User: This site sets a mixed chemical problem. Its strands and loops show oily side chains next to basic ones, along with stretches of backbone that can still form hydrogen bonds. How does a small helical protein answer all of that at once? The target is a phage head-tail adaptor from Cellulosilyticum, possibly just one domain of it, and the binder is a 77-residue minibinder.
Target sequence: MRYIKFTLEQLVRVQDALGQWKESWEPIQDISVATSSKLYSTVTDDAVYRKYAPTGITMFKGFEKRGTYRILNNDITYEVQSFNTDSRITQLLLKEVVMSE
Starting binder, the first parent sequence: QNLRARFNSPKGRWLLNFVEDFFEQGGGSEEAAIAYLRALFRQMAEDEGEDDEDEVDDLVDDYADDLVEVVDALLAQ

In silico complex, binder last:
């Protein structure tokens, strides 16, 4: 298990030159996460990719309660489904985002 | 497979993958698994600028019973 660096991004609303509101991912900082994202496919006749939802732990505690976040590096992007900062270790529920499909 | 249903909490899911990685690296005992977890938590604490072994011990204690349960379940397969 590796404790590796990701870019933390927060979803923000920005107004474009035409006055239209757009959502944008704004980089906040780098954080380190020990992720348990090994995904195993069980293939059957009705094969659905039944993926074990990835999870992570981190020492970072700067998540805003109402904020929407993702973490990414060159290899993988995770949407942060939930975060729990009540203890010394923050527990993350993650969802892999397939950006290149 | 039944292990994923048994260890389906966020902590349990994380621990299952942690122990599978530990076994892939040649681990095979509860004591060695605890040492592997401690090394990870020490690295995490050092990266955050905290070098307090009592803090690392507390983190390990929070996870140790669940870790041992996962190790024993995988060894029983």
């Amino acid at each position: 298990m590796r404790y590796i660096k990701f870019t933390l991004e927060q979803l923000v609303r920005v107004q474009d030159a035409l006055g239209q509101w757009k959502e944008s991912w704004e980089p906040i900082q780098d954080i380190s996460v020990a992720t348990s994202s090994k995904l195993y496919s069980t293939v059957t006749d009705d094969a659905v990719y039944r993926k074990y939802a990835p999870t992570g732990i981190t020492m970072f505690k700067g998540f805003e309660k109402r904020g929407t976040y993702r973490i990414l590096n060159n290899d993988i992007t995770y949407e942060v489904q939930s975060f729990n900062t009540d203890s010394r270790i923050t527990q993350l529920l993650l969802k892999e985002v397939v950006m290149s499909e | 497979q039944n292990l994923r249903a048994r260890f389906n909490s966020p902590k349990g899911r994380w621990l299952l993958n942690f122990v599978e990685d530990f076994f892939e690296q040649g681990g095979g005992s509860e004591e060695a698994a605890i040492a592997y977890l401690r090394a990870l938590f020490r690295q995490m604490a050092e990266d955050e600028g905290e070098d307090d072994e009592d803090e690392v011990d507390d983190l390990v204690d929070d996870y140790a019973d669940d870790l041992v349960e996962v190790v024993d379940a995988l060894l029983a397969q």

Model: We can take the mutations candidate by candidate, each against the current parent sequence. The structures and the direction of every binding change come from computation; no measurement has confirmed them.

User: The first candidate is K11Q+W14Q+N17K, all on the binder's helix 1. What does it do to binding?

Model: It is predicted to weaken binding by a wide margin, so the parent sequence stays. In the parent, the binder's W14 lies against the target's M1, T55, G56 and I57 and hydrogen-bonds to the backbone of A34. N17 rests on S36, and K11 only grazes Q91. None of the three replacements is placed with confidence. Losing the large aromatic W14 is a likely cause, though the three mutations can't be separated.

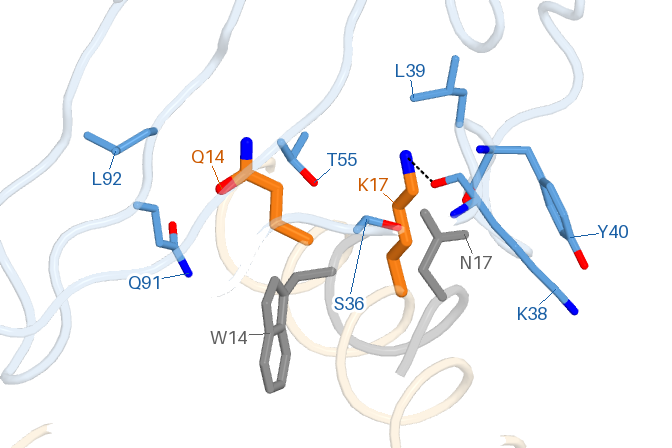
Binder mutations W14Q and N17K near target residues S36, T55 and Q91, with the old side chains in gray, the new ones in orange and the target in blue. The close-ups each come from a single predicted structure, whose polar contacts are dashed; the text follows the consensus of the predictions, so the two can differ.

User: Next is P10L+R13Q, also on helix 1. True or false: it would outperform the parent sequence?

Model: True, by prediction it would, and both mutations are carried forward. P10 touches the target's L93; L10 reaches Q91 as well. R13 packs against T55, while Q13 hardly meets it. Elsewhere, the binder's N17 gains a hydrogen bond to T55 and M44 loses contact with T58. Leucine's larger oily surface probably suits L93, but R13Q came along with it and may share the credit.

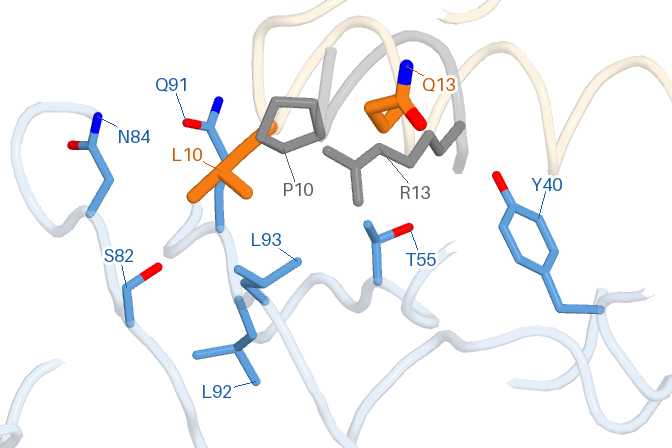
Binder mutations P10L and R13Q beside target residues T55, Q91 and L93.

User: Now R4N+L10A, one in the N-terminal loop and one on helix 1. Is this a stronger or weaker binder than the parent sequence?

Model: Neither; the two are predicted to be about on par, and the parent is kept. N4 still touches the target's Y52 and adds a hydrogen bond to the backbone of K51. A10 gives up the packing on Q91 and L93 that L10 had. Meanwhile the binder's K11 moves onto Q91, and Q13 packs on A53 and hydrogen-bonds to its backbone. These gains may offset the smaller side chain at position 10.

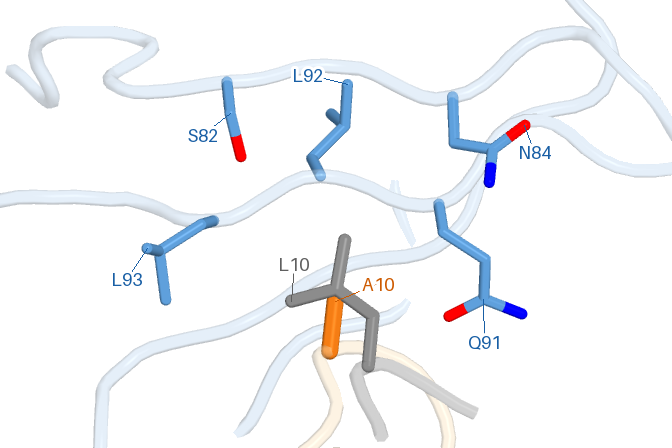
Binder mutation L10A near target residues Q91 and L93.

User: Is F18Y+E55P+D62E likely to strengthen binding? F18 is on helix 1, the other two on helix 3.

Model: No, it probably weakens it, so nothing is carried forward. Y18 packs on the target's M1 just as F18 does. E55 forms a salt bridge with R88, whereas P55 has no steady contact. E62 gains a hydrogen bond to S87, which D62 lacks. The likeliest reason is that proline has no charge to offer R88, although the three mutations were only tried together.

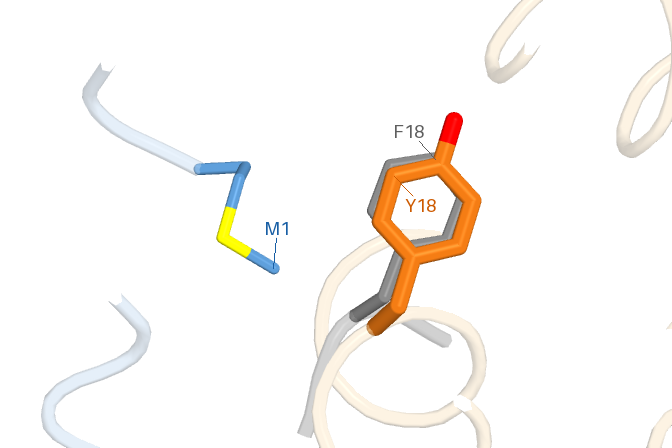
Binder mutation F18Y next to target residue M1.

User: What does Q43E+L59W do, with position 43 on helix 2 and 59 on helix 3?

Model: It strengthens binding in the prediction, and both mutations join the parent sequence. Q43 packs on the target's Y3; E43 keeps that and adds a salt bridge with R2. L59 covers R88 and I89, and W59 extends to the target's M59 too. The binder's D47 also gains a hydrogen bond to S32, while F41 loses I57. An acid facing a basic residue makes sense here, but the broader W59 could matter as much.

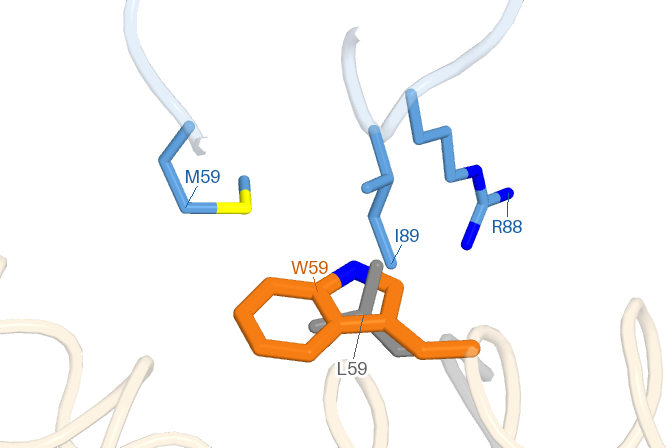
Binder mutation L59W beside target residues M59, R88 and I89.

User: True or false: R4E+W14T would outperform the parent sequence?

Model: False; it is predicted to do far worse, and the parent stands. R4 hydrogen-bonds to the backbone of the target's K51, but E4 finds little beyond a brush with V43. T14 keeps only I57 out of all that W14 touches, and the hydrogen bond to A34 goes. The binder's E43 also loses its salt bridge with R2. Threonine is probably too small to fill the tryptophan's place, though R4E may contribute.

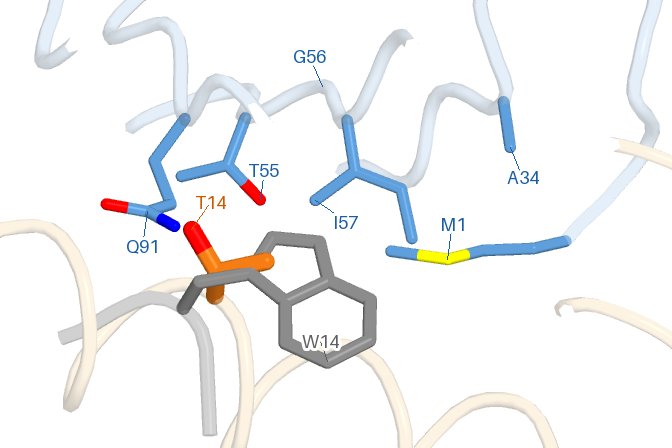
Binder mutation W14T near target residues M1, A34, T55, G56 and I57.

User: Is L16I+N17Y, on helix 1, a stronger or weaker binder?

Model: Much weaker, according to the prediction, so it is dropped. L16 packs on the target's Y52, and I16 holds no steady contact. N17 touches S36 and hydrogen-bonds to T55 and to the backbone of A53; Y17 packs on P54 and T55 without those bonds. The salt bridge between the binder's E43 and R2 disappears too. Tyrosine may be too bulky to keep asparagine's contacts, but L16I is also in play.

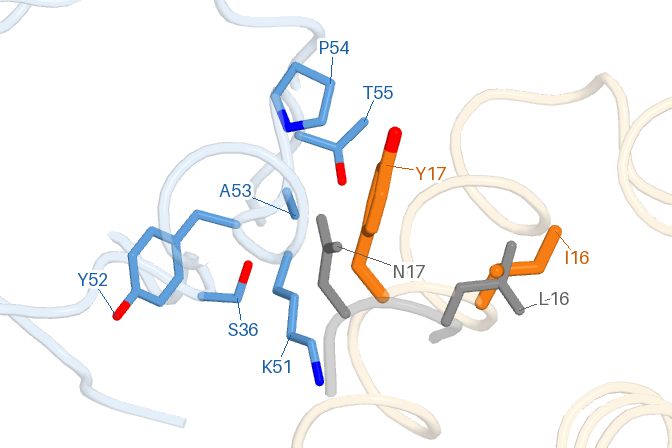
Binder mutations L16I and N17Y around target residues S36, Y52, A53, P54 and T55.

User: Is N8S+L75R likely to strengthen binding? N8 is in the N-terminal loop and L75 on helix 3.

Model: No, it is probably neutral, and the parent sequence is unchanged. Neither position has a steady contact with the target before or after. The shifts lie elsewhere and are small: the binder's Y63 gains a hydrogen bond to Q91, and E43 packs less on R2. Mutations this far from the target would be expected to matter little.

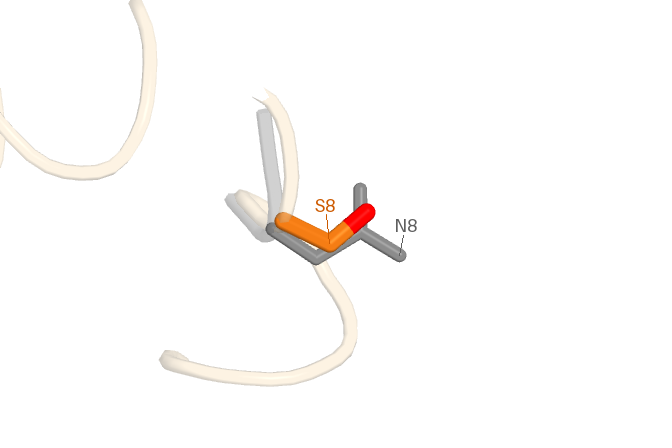
Binder mutation N8S, with no target residue close enough to be drawn.

User: What about D21S+Y36V, on helices 1 and 2?

Model: Binding is predicted to weaken greatly, and the parent is retained. D21 and Y36 each hydrogen-bond to the backbone of the target's M1, and neither S21 nor V36 makes a steady contact. The binder's L16 and E20 also lose their packing on Y52. The probable reason is that M1's backbone loses two polar partners at once; which one counts for more is unknown.

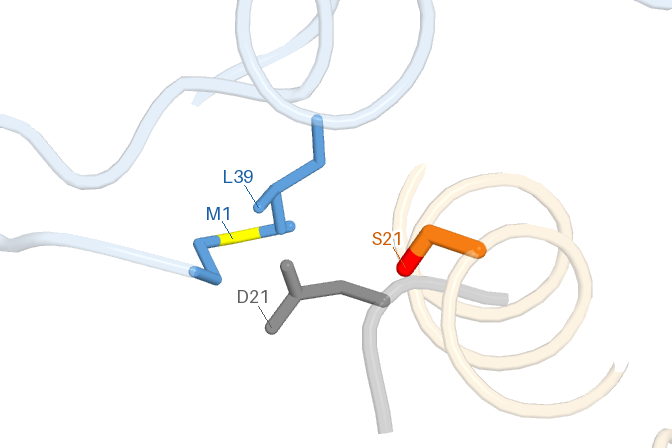
Binder mutation D21S near target residues M1 and L39.

User: True or false: R4H+E43F would outperform the parent?

Model: False; it would underperform badly, by prediction, and is not kept. H4 keeps the hydrogen bond to the backbone of the target's K51 and adds packing on Y52. F43 still packs on Y3 but loses R2, salt bridge included. The binder's D47 also drops its hydrogen bond to S32. Phenylalanine has no charge to pair with R2, which probably hurts, though the pairing with R4H leaves some doubt.

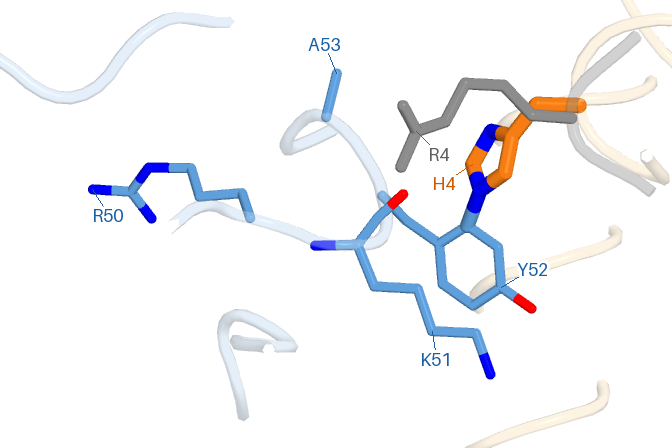
Binder mutation R4H near target residues K51, Y52 and A53.

User: Is N17L+F41Y, on helices 1 and 2, stronger or weaker?

Model: Weaker, the prediction says, so the parent remains. L17 packs on the target's L39, Y52, P54 and T55, a wider oily contact than N17 has, but it loses the hydrogen bonds to T55 and the A53 backbone. Y41 packs on I89 as F41 does. Leucine's side chain cannot hydrogen-bond, and the extra packing apparently doesn't make up for that.

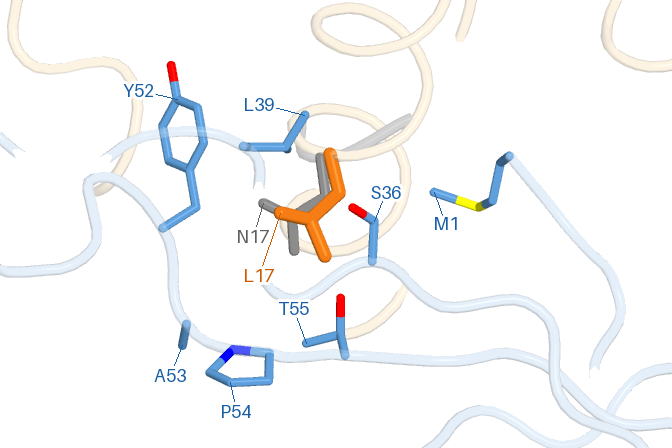
Binder mutation N17L among target residues S36, L39, Y52, P54 and T55.

User: Is R4E+D47V+W59M likely to strengthen binding? The positions are in the loop, helix 2 and helix 3.

Model: Yes, likely, and all three mutations are carried forward. E4 now packs on the target's Y52 and hydrogen-bonds to the backbone of A53, in place of R4's bond to K51. V47 stays on Y3 but gives up the hydrogen bond to S32. M59 keeps R88 and I89 and loses the target's own M59. With contacts both won and lost, they don't explain the gain clearly, and no single mutation can claim it.

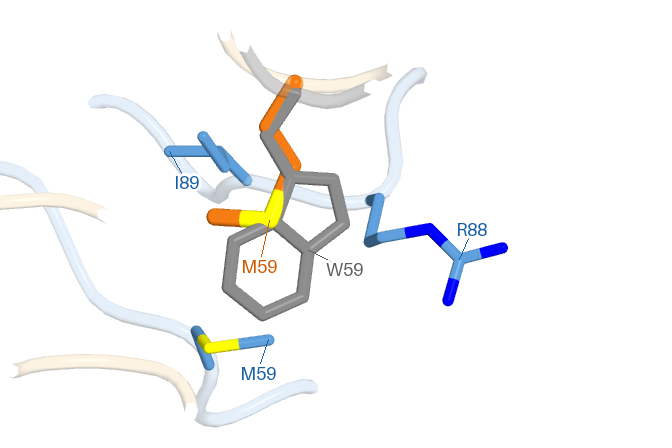
Binder mutation W59M beside target residues M59, R88 and I89.

User: What does E43Y+Q77K do to binding? Q77 is the C-terminal residue.

Model: It weakens it, by prediction, and the parent sequence holds. Y43 still packs on the target's Y3 but loses R2 and the salt bridge. Q77 hardly meets K51, and K77 brings a second positive charge close to it. Both changes look unfavorable on charge, and the prediction doesn't say which weighs more.

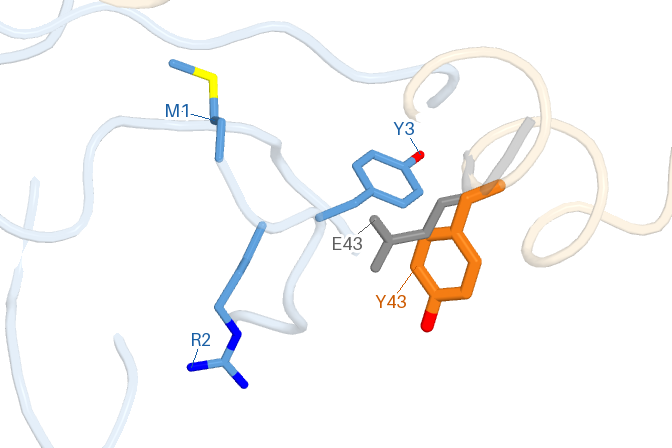
Binder mutation E43Y near target residues M1, R2 and Y3.

User: True or false: E20A+L40M, on helices 1 and 2, would outperform the parent?

Model: False; it is predicted to underperform and is set aside. E20 packs on the target's K51 and Y52 and forms a salt bridge with K51. A20 touches K38 and Y40 instead. M40 packs on M1 and A34, just as L40 does. The lost charge pair with K51 is the likelier reason, since position 40 keeps its contacts.

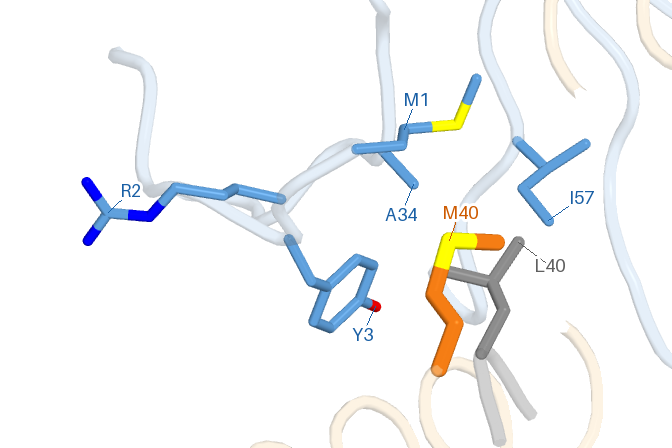
Binder mutation L40M near target residues M1 and A34.

User: Is W14F+M44T, on helices 1 and 2, a stronger or weaker binder?

Model: Far weaker in the prediction, so the parent stays. F14 keeps the target's M1 and I57 but loses T55, G56 and the hydrogen bond to the A34 backbone. T44 gains a hydrogen bond to Y3 and loses I57. Phenylalanine is aromatic but smaller, with no polar group to replace that bond; M44T may add to the loss.

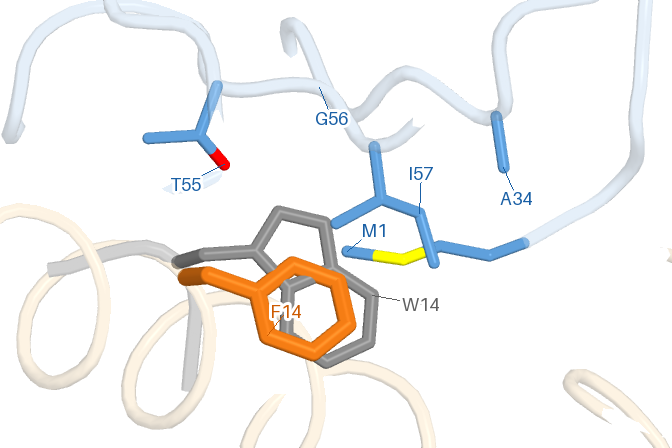
Binder mutation W14F near target residues M1, A34, T55, G56 and I57.

User: Is N17S+M59W+Y63T likely to strengthen binding? Positions 59 and 63 are on helix 3.

Model: No, it probably weakens it severely, and nothing is carried forward. S17 only skims the target's S36, Y52 and T55, without N17's hydrogen bonds. W59 regains the target's M59. T63 has no steady contact, whereas Y63 packs on I89 and hydrogen-bonds to Q91. Smaller side chains at 17 and 63 probably reach less of the target, though the shares can't be divided.

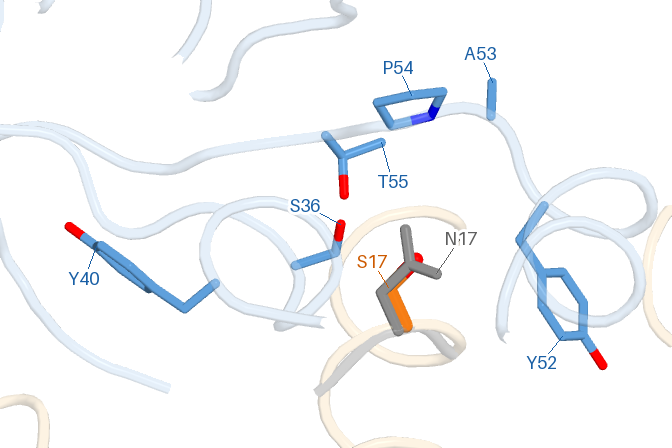
Binder mutation N17S near target residues S36, Y52, A53 and T55.

User: Which sequence is the overall best, then?

Model: The parent that emerged from R4E+D47V+W59M. Relative to the start it carries R4E, P10L, R13Q, Q43E, D47V and L59M, and it is predicted to bind far better.
Final binder: QNLEARFNSLKGQWLLNFVEDFFEQGGGSEEAAIAYLRALFREMAEVEGEDDEDEVDDMVDDYADDLVEVVDALLAQ

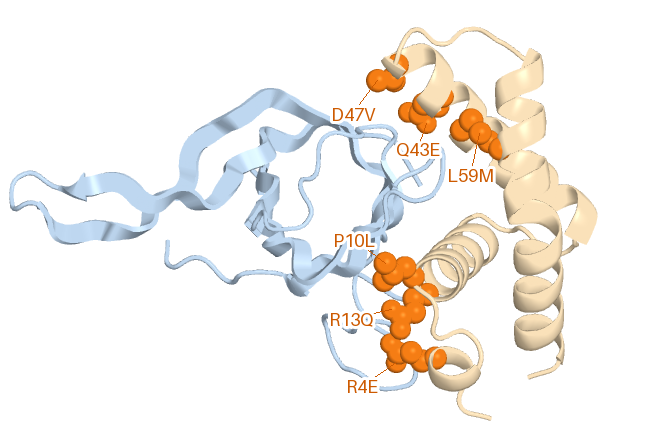
The whole final complex, with the target in pale blue, the binder in pale orange and the side chains that differ from the start as orange spheres.

User: What does this target want from a binder?

Model: The predictions favor a large aromatic with a polar group at W14, where glutamine, threonine and phenylalanine all came with large losses. They favor asparagine at 17, since lysine, tyrosine, leucine and serine all accompanied losses. Neither position was tested alone. Acids suit the basic residues: E43 for R2, E20 for K51 and E55 for R88. D21 and Y36 appear to hold the backbone of M1, though they were only changed together.

Other places are more forgiving. Position 4 takes several polar side chains, and position 59 works with leucine, tryptophan or methionine over R88 and I89. Leucine at 10 arrived with a gain, yet alanine there, alongside R4N, cost nothing overall. What to avoid is trading a hydrogen-bonding or charged side chain for an oily one at 17 or 43, shrinking W14, putting proline at 55, or adding positive charge near K51. Because mutations came in groups, these are leanings to test.